# Antibody Fv substitutions against a RinA family phage transcriptional activator

Target, the activator from Clostridium (possibly one domain of it): MNRYTQEQQIAEWLREYNSYKAGIENLTETLNDLSEEGLGINYDKDPSGPTNKFNSRVENVVIKIDKLNIKHRIKIMTNIVNSVDRALASLTDIQRKIIISRCIEGKYYYQFCYQLCISERTARRIKKEALHQMSIVIFGKE

Starting Fv: VH: EVQLQQSGAELVRPGASVKLSCTASGFFFGYFVIHWVKQRPEQGLEWIGRINPRNGKTRYAPKFQDKATITADTSSNTAYLQLSSLTSEDTAVYYCTRDMTVYSGNLDYWGQGTTLTVSS VL: DIQMTQTTSSLSASLGDRVTISCRASQDISDFLNWYQQKPDGTVKLLIYYADNLNSGVPSRFSGSGSGTDYSLTISNLEQEDIATYFCQQGFGSSATFGGGTKVEIK

Predicted starting complex, target first:
Amino acid sequence: MNRYTQEQQIAEWLREYNSYKAGIENLTETLNDLSEEGLGINYDKDPSGPTNKFNSRVENVVIKIDKLNIKHRIKIMTNIVNSVDRALASLTDIQRKIIISRCIEGKYYYQFCYQLCISERTARRIKKEALHQMSIVIFGKE
Amino acid sequence: EVQLQQSGAELVRPGASVKLSCTASGFFFGYFVIHWVKQRPEQGLEWIGRINPRNGKTRYAPKFQDKATITADTSSNTAYLQLSSLTSEDTAVYYCTRDMTVYSGNLDYWGQGTTLTVSS
Amino acid sequence: DIQMTQTTSSLSASLGDRVTISCRASQDISDFLNWYQQKPDGTVKLLIYYADNLNSGVPSRFSGSGSGTDYSLTISNLEQEDIATYFCQQGFGSSATFGGGTKVEIK
């Protein structure tokens, strides 16, 4: 993966950063709900007979597969968020403010450059330097 | 670098209140949940509660609901723990710590701790 | 409340030893289990999250294992700097809870 493709991947992760965090929260709540269901609901108490026991076993296997998929998705999304957060931590304060405003929050340069006391041209240069630093932290040096 | 800098040691009398602070740097404070943890000598770590600084939402362990108030100020990147009606049981070291994501409970960076001593 | 139990409160080992610290949850916590190191000066660091994920910057001699209710932290080659108290913590329930800690000392 070349440097340009790495920076495009980082830009995508930054654009979706808050969505990943919200997704982790939602999936965690779903996993908790599935676990509480297993604790509070006993399908084996159904008196309907052997066919219902077989269906109960199939249903339990489906629930277990769903839990494994949810755990896997949480881990993947957490690793992405953690990688982005580590990369952001490697930046200077001005670099981080620009990346957050431009790349995470989607603000135009005129909406934040004034507050930072810099020109749009300077902000674009600093953004490029910041993305390069982030690519090193996430993907390593070539 | 990610840092959580806590306020200095406090010596207070029973019945008083105290407000401890935790100032964040090296990350965008509003994107992370801050937790508070109590540690008494020869006792383990006790989770007090947490705050989402962006929306002000809090959650407390049942033991601390009437003892602790957690607040945050995003303009100063500072979280606060207020403890009321202090007793000797409140003598402890108090840590602030950051959630790795939002509500994962994975506490990836810890402040240095603030020692609170409540003495008659 | 989900209770976390570390039955060994203190252990002594020699430099270079393989050390294993155990943690048990009162219910299935779905691998939402973290390990922390607290140095004697009070400094706390996250070592392992989600049962077996090594946190960045943590030496590879640390590893986590287990599932369900039973979890372990292993130090494959004990070093002087590993003198500390190790805590497990569950992040599954509505309130986080910690184990009582296991203090590791050098013989």
């Amino acid at each position: 993966m070349n440097r340009y493709t790495q920076e495009q991947q980082i830009a995508e992760w930054l654009r979706e950063y808050n969505s990943y965090k919200a997704g982790i929260e939602n999936l965690t709540e779903t996993l908790n709900d599935l676990s509480e269901e297993g604790l509070g609901i006993n399908y084996d108490k159904d008196p309907s007979g052997p066919t219902n026991k077989f269906n109960s076993r199939v249903e339990n296997v489906v629930i277990k597969i769903d839990k494994l998929n949810i755990k896997h998705r949480i881990k993947i999304m957490t690793n992405i968020v953690n990688s982005v957060d580590r990369a952001l931590a490697s930046l200077t304060d001005i670099q981080r403010k620009i990346i957050i405003s431009r790349c995470i929050e989607g603000k135009y340069y005129y909406q934040f450059c004034y507050q930072l006391c810099i020109s749009e041209r300077t902000a674009r240069r600093i953004k490029k330097e910041a993305l390069h630093q982030m690519s090193i932290v996430i993907f390593g040096k070539e | 670098e990610v840092q959580l800098q806590q306020s200095g040691a406090e010596l207070v009398r029973p019945g008083a209140s105290v407000k401890l602070s935790c100032t964040a740097s090296g990350f965008f404070f509003g994107y992370f949940v801050i937790h508070w943890v109590k540690q008494r000598p020869e006792q383990g770590l006790e989770w007090i509660g947490r705050i989402n600084p962006r929306n002000g939402k809090t959650r407390y362990a049942p033991k601390f609901q009437d003892k602790a108030t957690i607040t945050a100020d995003t303009s100063s990147n500072t979280a606060y723990l207020q403890l009321s009606s202090l007793t000797s049981e409140d003598t402890a070291v108090y840590y602030c710590t950051r959630d790795m994501t939002v509500y994962s409970g994975n506490l990836d960076y810890w402040g240095q701790g603030t020692t609170l001593t409540v003495s008659s | 409340d989900i209770q976390m139990t570390q039955t060994t409160s203190s252990l002594s080992a020699s430099l270079g030893d393989r050390v294993t610290i155990s943690c048990r949850a009162s219910q299935d916590i779905s691998d939402f289990l973290n390990w922390y190191q607290q140095k004697p000066d009070g400094t706390v660091k996250l070592l392992i999250y989600y049962a077996d994920n090594l946190n960045s910057g943590v030496p590879s001699r640390f590893s986590g294992s287990g599932s369900g209710t039973d979890y372990s932290l292993t130090i494959s080659n004990l070093e002087q700097e590993d003198i500390a108290t190790y805590f497990c913590q569950q992040g599954f329930g509505s309130s986080a809870t910690f184990g009582g800690g296991t203090k590791v000392e050098i013989k």

The site was helical. It offered hydrophobic target side chains, including Tyr17, Ile24, Leu31, Ile74, Val81, Ile100 and Ile104, among charged ones such as Lys21, Glu25, Lys75, Asp85 and Glu105. Numbering runs sequentially along each chain, with no antibody scheme. Every structure and outcome here was computed, and none was measured.

## Candidate 1: VH F32Y and VL Y50P

Pairing VH F32Y with VL Y50P greatly reduced predicted binding relative to the starting Fv, the initial working design. VH Phe32 (CDR-H1) had rested against target Asp85, and VL Tyr50 (CDR-L2) against target Ile74, Lys75 and Thr78. The variant could not be placed reliably. Proline removes the aromatic surface and constrains the backbone, but either substitution could have been responsible.

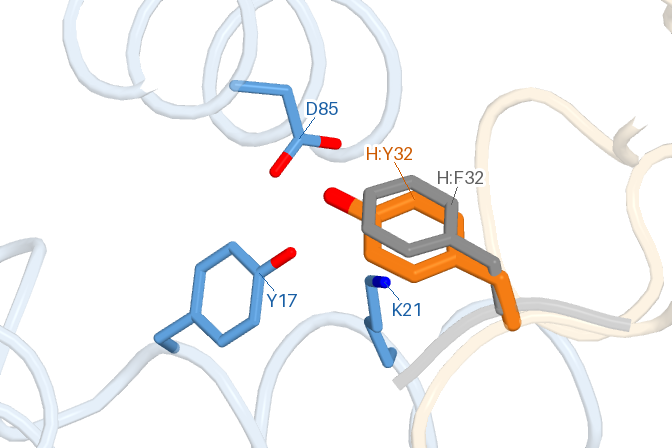
VH F32Y laid onto the earlier pose, with the old side chain gray, the new one orange, and target Tyr17, Lys21 and Asp85 blue. The close-ups each come from a single predicted structure, whose polar contacts are dashed; only those that persist from model to model count as bonds in the text.

## Candidate 2: VH Y31I and VL S56V

With VH Y31I and VL S56V, the Fv was far less likely to bind, by the model. VH Tyr31 (CDR-H1) had nestled against target Tyr17, Ile100 and Ile104, hydrogen bonding to Glu105 and making a backbone hydrogen bond with Lys21. VL Ser56 (CDR-L2) had hydrogen bonded to target Arg86. No dependable pose emerged, possibly because neither new side chain can hydrogen bond.

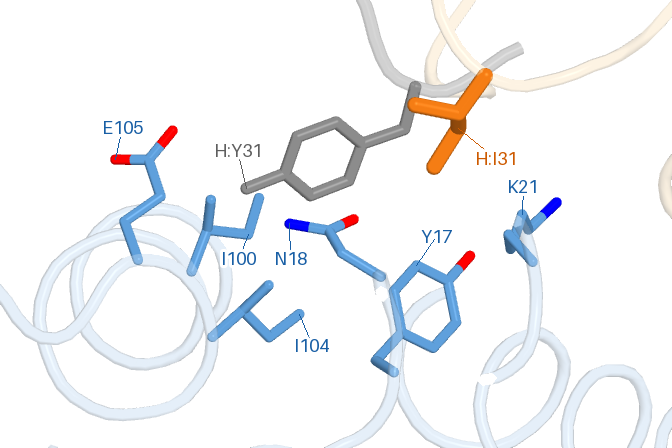
VH Y31I beside target Tyr17, Asn18, Lys21, Ile100, Ile104 and Glu105.

## Candidate 3: VH F28N and VH F32Y

VH F28N plus VH F32Y was predicted to destabilize the complex severely. VH Phe28 (CDR-H1) had covered target Ile100, a job to which small, polar asparagine seems poorly suited. The new pose was uncertain, and with F32Y again paired, the effect of its added hydroxyl near target Asp85 remained unknown.

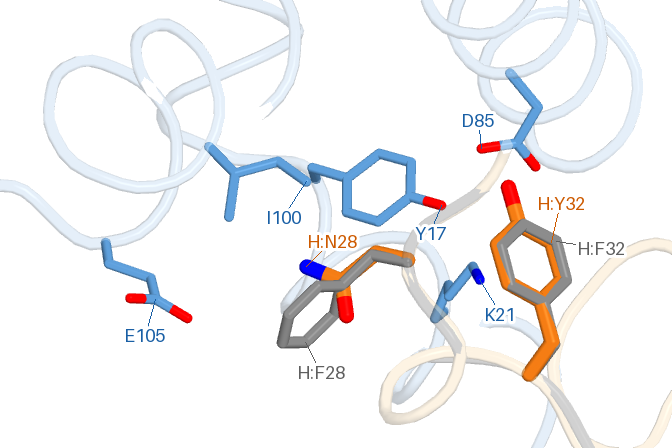
VH F28N and F32Y laid onto the earlier pose, with target Tyr17, Lys21, Asp85, Ile100 and Glu105.

## Candidate 4: VH G26D and VH Y31D

The combination of VH G26D and VH Y31D was predicted to be very harmful. VH Gly26 (CDR-H1) had only grazed target Ala89 and Arg96. Aspartate at VH 31 would trade the ring's hydrophobic packing for a negative charge near target Glu105. That is a plausible cause, though the pose was unresolved and losing glycine's flexibility may also have mattered.

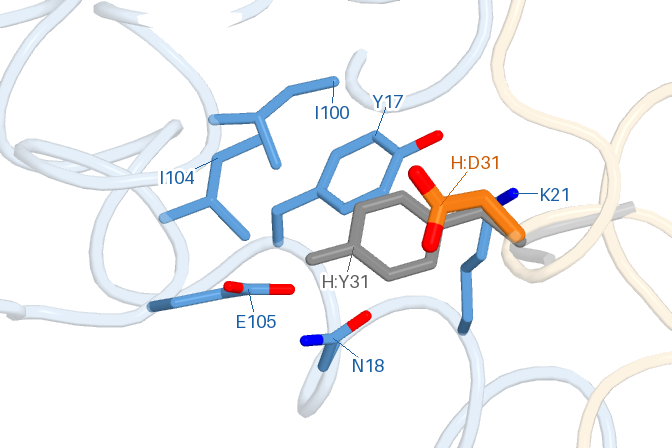
VH Y31D laid onto the earlier pose, with target Tyr17, Asn18, Lys21, Ile100, Ile104 and Glu105.

## Candidate 5: VH F32E

VH F32E alone sharply reduced predicted binding. It put a carboxylate where the phenyl ring had met target Asp85, and no convincing complex was found. Lost ring packing may have been compounded by charge repulsion.

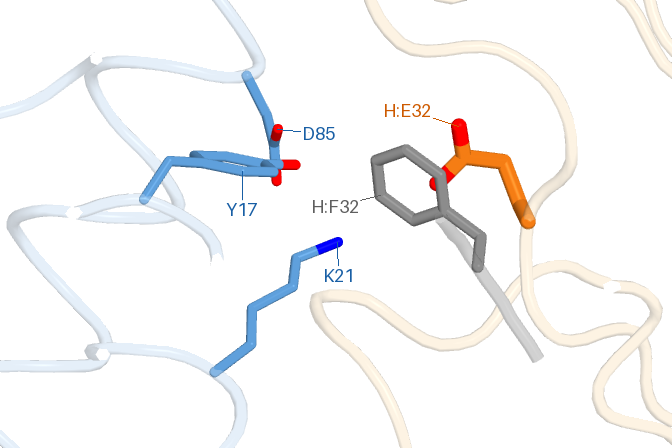
VH F32E laid onto the earlier pose, with target Tyr17, Lys21 and Asp85.

## Candidate 6: VH F28L

VH F28L made binding less likely, by the model. Leucine still lay against target Ile100. Elsewhere, VL Ser56 lost its hydrogen bond to target Arg86, while VH Tyr31 gained contact with target Asn18, VL Phe92 with target Leu31, and VH Thr101 a backbone hydrogen bond with target Lys21. These mixed shifts do not clearly explain the result, though leucine may cover the patch less fully than a ring.

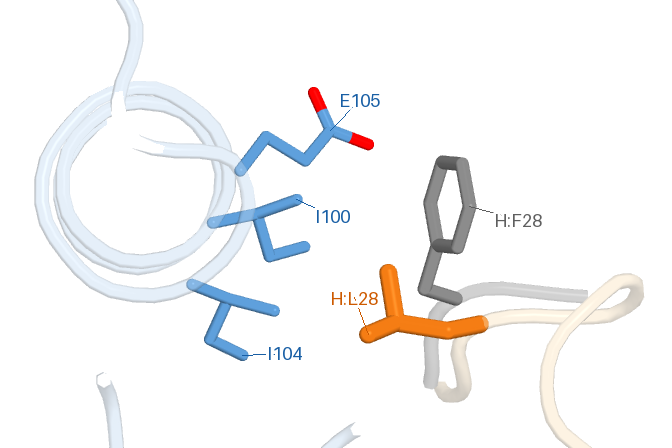
VH F28L near target Ile100, Ile104 and Glu105.

## Candidate 7: VH F32H

VH F32H was predicted to destabilize the complex greatly. Histidine kept a ring at the position facing target Asp85, but a smaller, more polar one, and the Fv had no reliable placement. Together with F32E, this suggests that hydrophobic bulk matters here, despite the acidic neighbor.

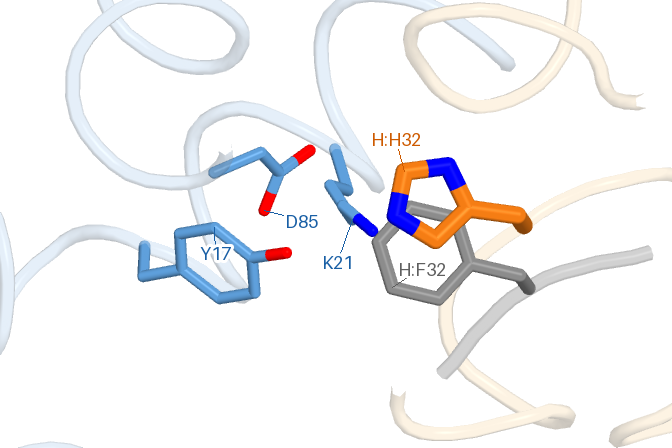
VH F32H near target Tyr17, Lys21 and Asp85.

## Candidate 8: VH V102T and VL S30N

Pairing VH V102T with VL S30N improved predicted binding, and both entered the working design. VL Ser30 (CDR-L1) had only brushed target Leu31, Ser35 and Lys71, whereas the longer asparagine packed against Leu31 and hydrogen bonded to Ser35. In CDR-H3, VH Val102 had leaned on target Lys21, while threonine just skimmed Lys21 and Glu25. The contacts point toward the amide's extra reach, but neither substitution was tested alone.

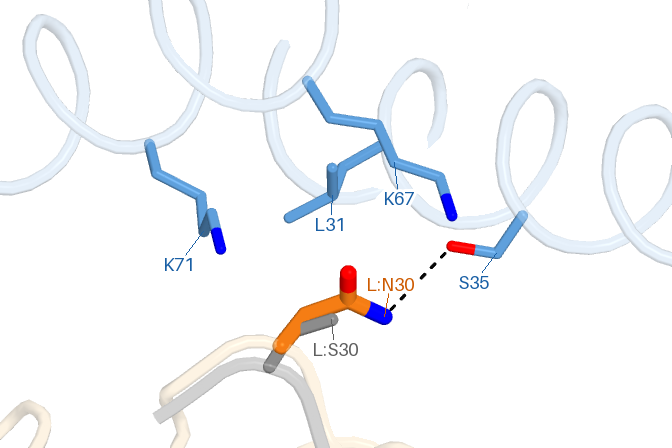
VL S30N near target Leu31, Ser35, Lys67 and Lys71.

## Candidate 9: VH T101I

VH T101I was predicted to be helpful and was carried forward. In the working design, VH Thr101 (CDR-H3) had made only glancing contact with target Lys21, Ile24, Thr78 and Val81. Isoleucine settled against all of them and made a backbone hydrogen bond with Lys21. A larger, nonpolar side chain probably filled this mostly hydrophobic patch better while keeping threonine's beta branching.

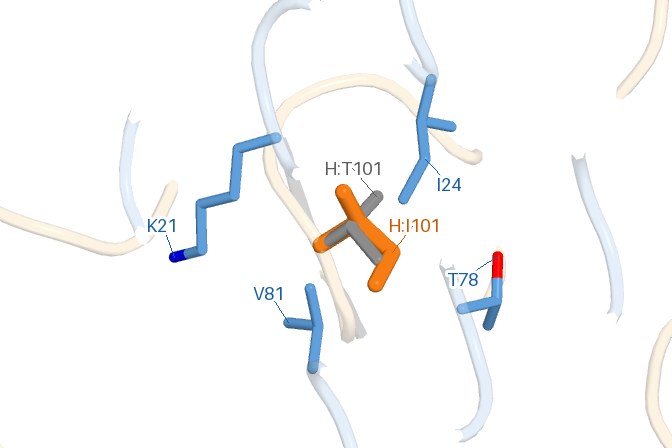
VH T101I among target Lys21, Ile24, Thr78 and Val81.

## Candidate 10: VH Y31I and VL F32V

With VH Y31I and VL F32V, predicted binding fell far below that of the new working design. VL Phe32 (CDR-L1) had spanned target Thr28, Leu31 and Ile74, while VH Tyr31 had retained its original contacts. Smaller branched side chains probably left both patches underfilled, but there was no trustworthy pose and their effects could not be separated.

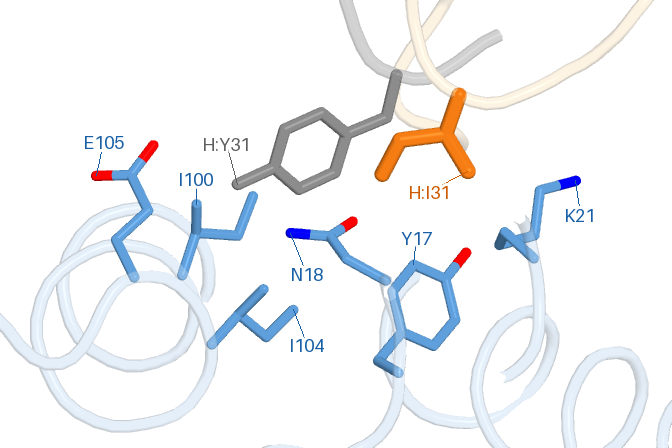
VH Y31I with target Tyr17, Asn18, Lys21, Ile100, Ile104 and Glu105.

## Candidate 11: VH I101M

VH I101M reduced predicted binding. Methionine still reached target Ile24, Thr78 and Val81, but lost both the packing and the backbone hydrogen bond with Lys21. Hydrophobicity alone was apparently insufficient, and isoleucine's compact, branched shape may seat the loop better than a flexible chain.

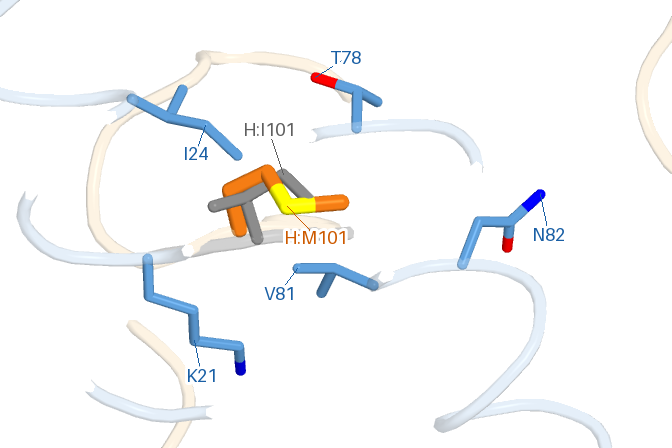
VH I101M among target Lys21, Ile24, Thr78, Val81 and Asn82.

## Candidate 12: VH Y31F and VH Y103K

Together, VH Y31F and VH Y103K were predicted to be harmful. VH Phe31 preserved the ring packing and backbone hydrogen bond but, lacking a hydroxyl, lost the bond to target Glu105. VH Tyr103 (CDR-H3) had lain against target Glu25, whereas lysine scarcely reached Glu25 or Glu29 despite its complementary charge. VH Ile101 also lost its hold on target Lys21, while VL Phe92 gained contact with target Leu31. Either substitution could account for the decline.

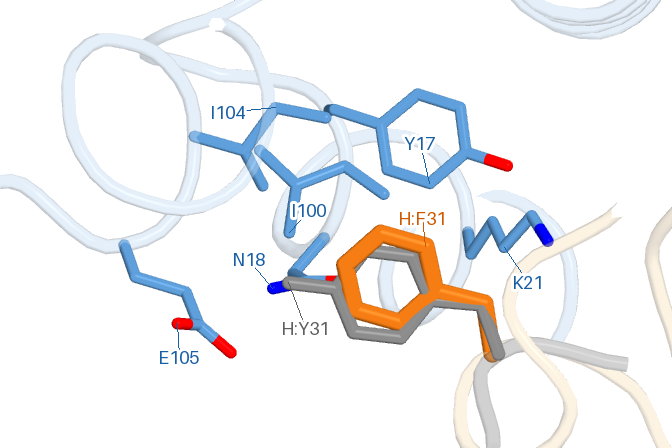
VH Y31F beside target Tyr17, Asn18, Lys21, Ile100, Ile104 and Glu105.

## Candidate 13: VH Y31K

By the model, VH Y31K left the Fv much less likely to bind. Lysine could in principle pair with target Glu105, but no credible pose resulted. This single substitution showed that the tyrosine mattered in itself, probably through its broad contact with target Tyr17, Ile100 and Ile104.

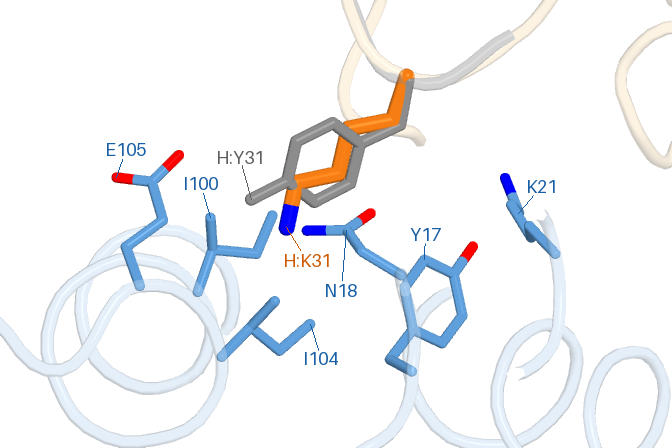
VH Y31K laid onto the earlier pose, with target Tyr17, Asn18, Lys21, Ile100, Ile104 and Glu105.

## Candidate 14: VH F28L and VH Y31L

VH F28L with VH Y31L was predicted to destabilize the complex strongly. Both rings that had met target Ile100 were gone, along with the hydroxyl for Glu105, and the binding mode became uncertain. F28L alone had cost less, albeit in an earlier background, which suggests that leucine was also a poor replacement at VH 31.

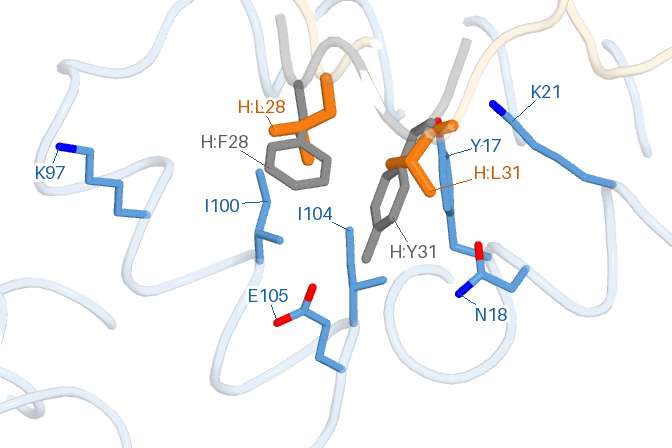
VH Y31L and F28L with target Tyr17, Asn18, Lys21, Lys97, Ile100, Ile104 and Glu105.

## What this target wants

The best design was candidate 9, carrying VH T101I, VH V102T and VL S30N. Its predicted binding was greatly improved over the start, and its interface was modelled with confidence.

Final Fv: VH: EVQLQQSGAELVRPGASVKLSCTASGFFFGYFVIHWVKQRPEQGLEWIGRINPRNGKTRYAPKFQDKATITADTSSNTAYLQLSSLTSEDTAVYYCTRDMITYSGNLDYWGQGTTLTVSS VL: DIQMTQTTSSLSASLGDRVTISCRASQDINDFLNWYQQKPDGTVKLLIYYADNLNSGVPSRFSGSGSGTDYSLTISNLEQEDIATYFCQQGFGSSATFGGGTKVEIK

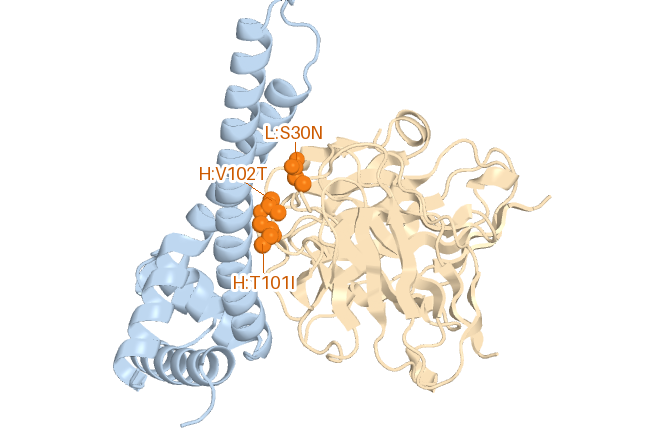
The final complex, with the target pale blue, the binder pale orange and side chains that differ from the start as orange spheres.

The predictions favor an aromatic CDR-H1: VH Phe28 on target Ile100, VH Phe32 against target Asp85, and VH Tyr31 covering target Tyr17, Ile100 and Ile104 while hydrogen bonding to Glu105. At VH 101 they favor a branched hydrophobe, with isoleucine ahead of threonine and methionine. Asparagine at VL 30, reaching target Ser35, was favored in combination with threonine at VH 102.

VL Phe32, VL Tyr50 and VH Tyr103 also look worth keeping, although each was changed only as part of a pair. The predictions argue against shrinking the interface rings or swapping them for charged side chains, even where an opposite charge sits nearby on the target.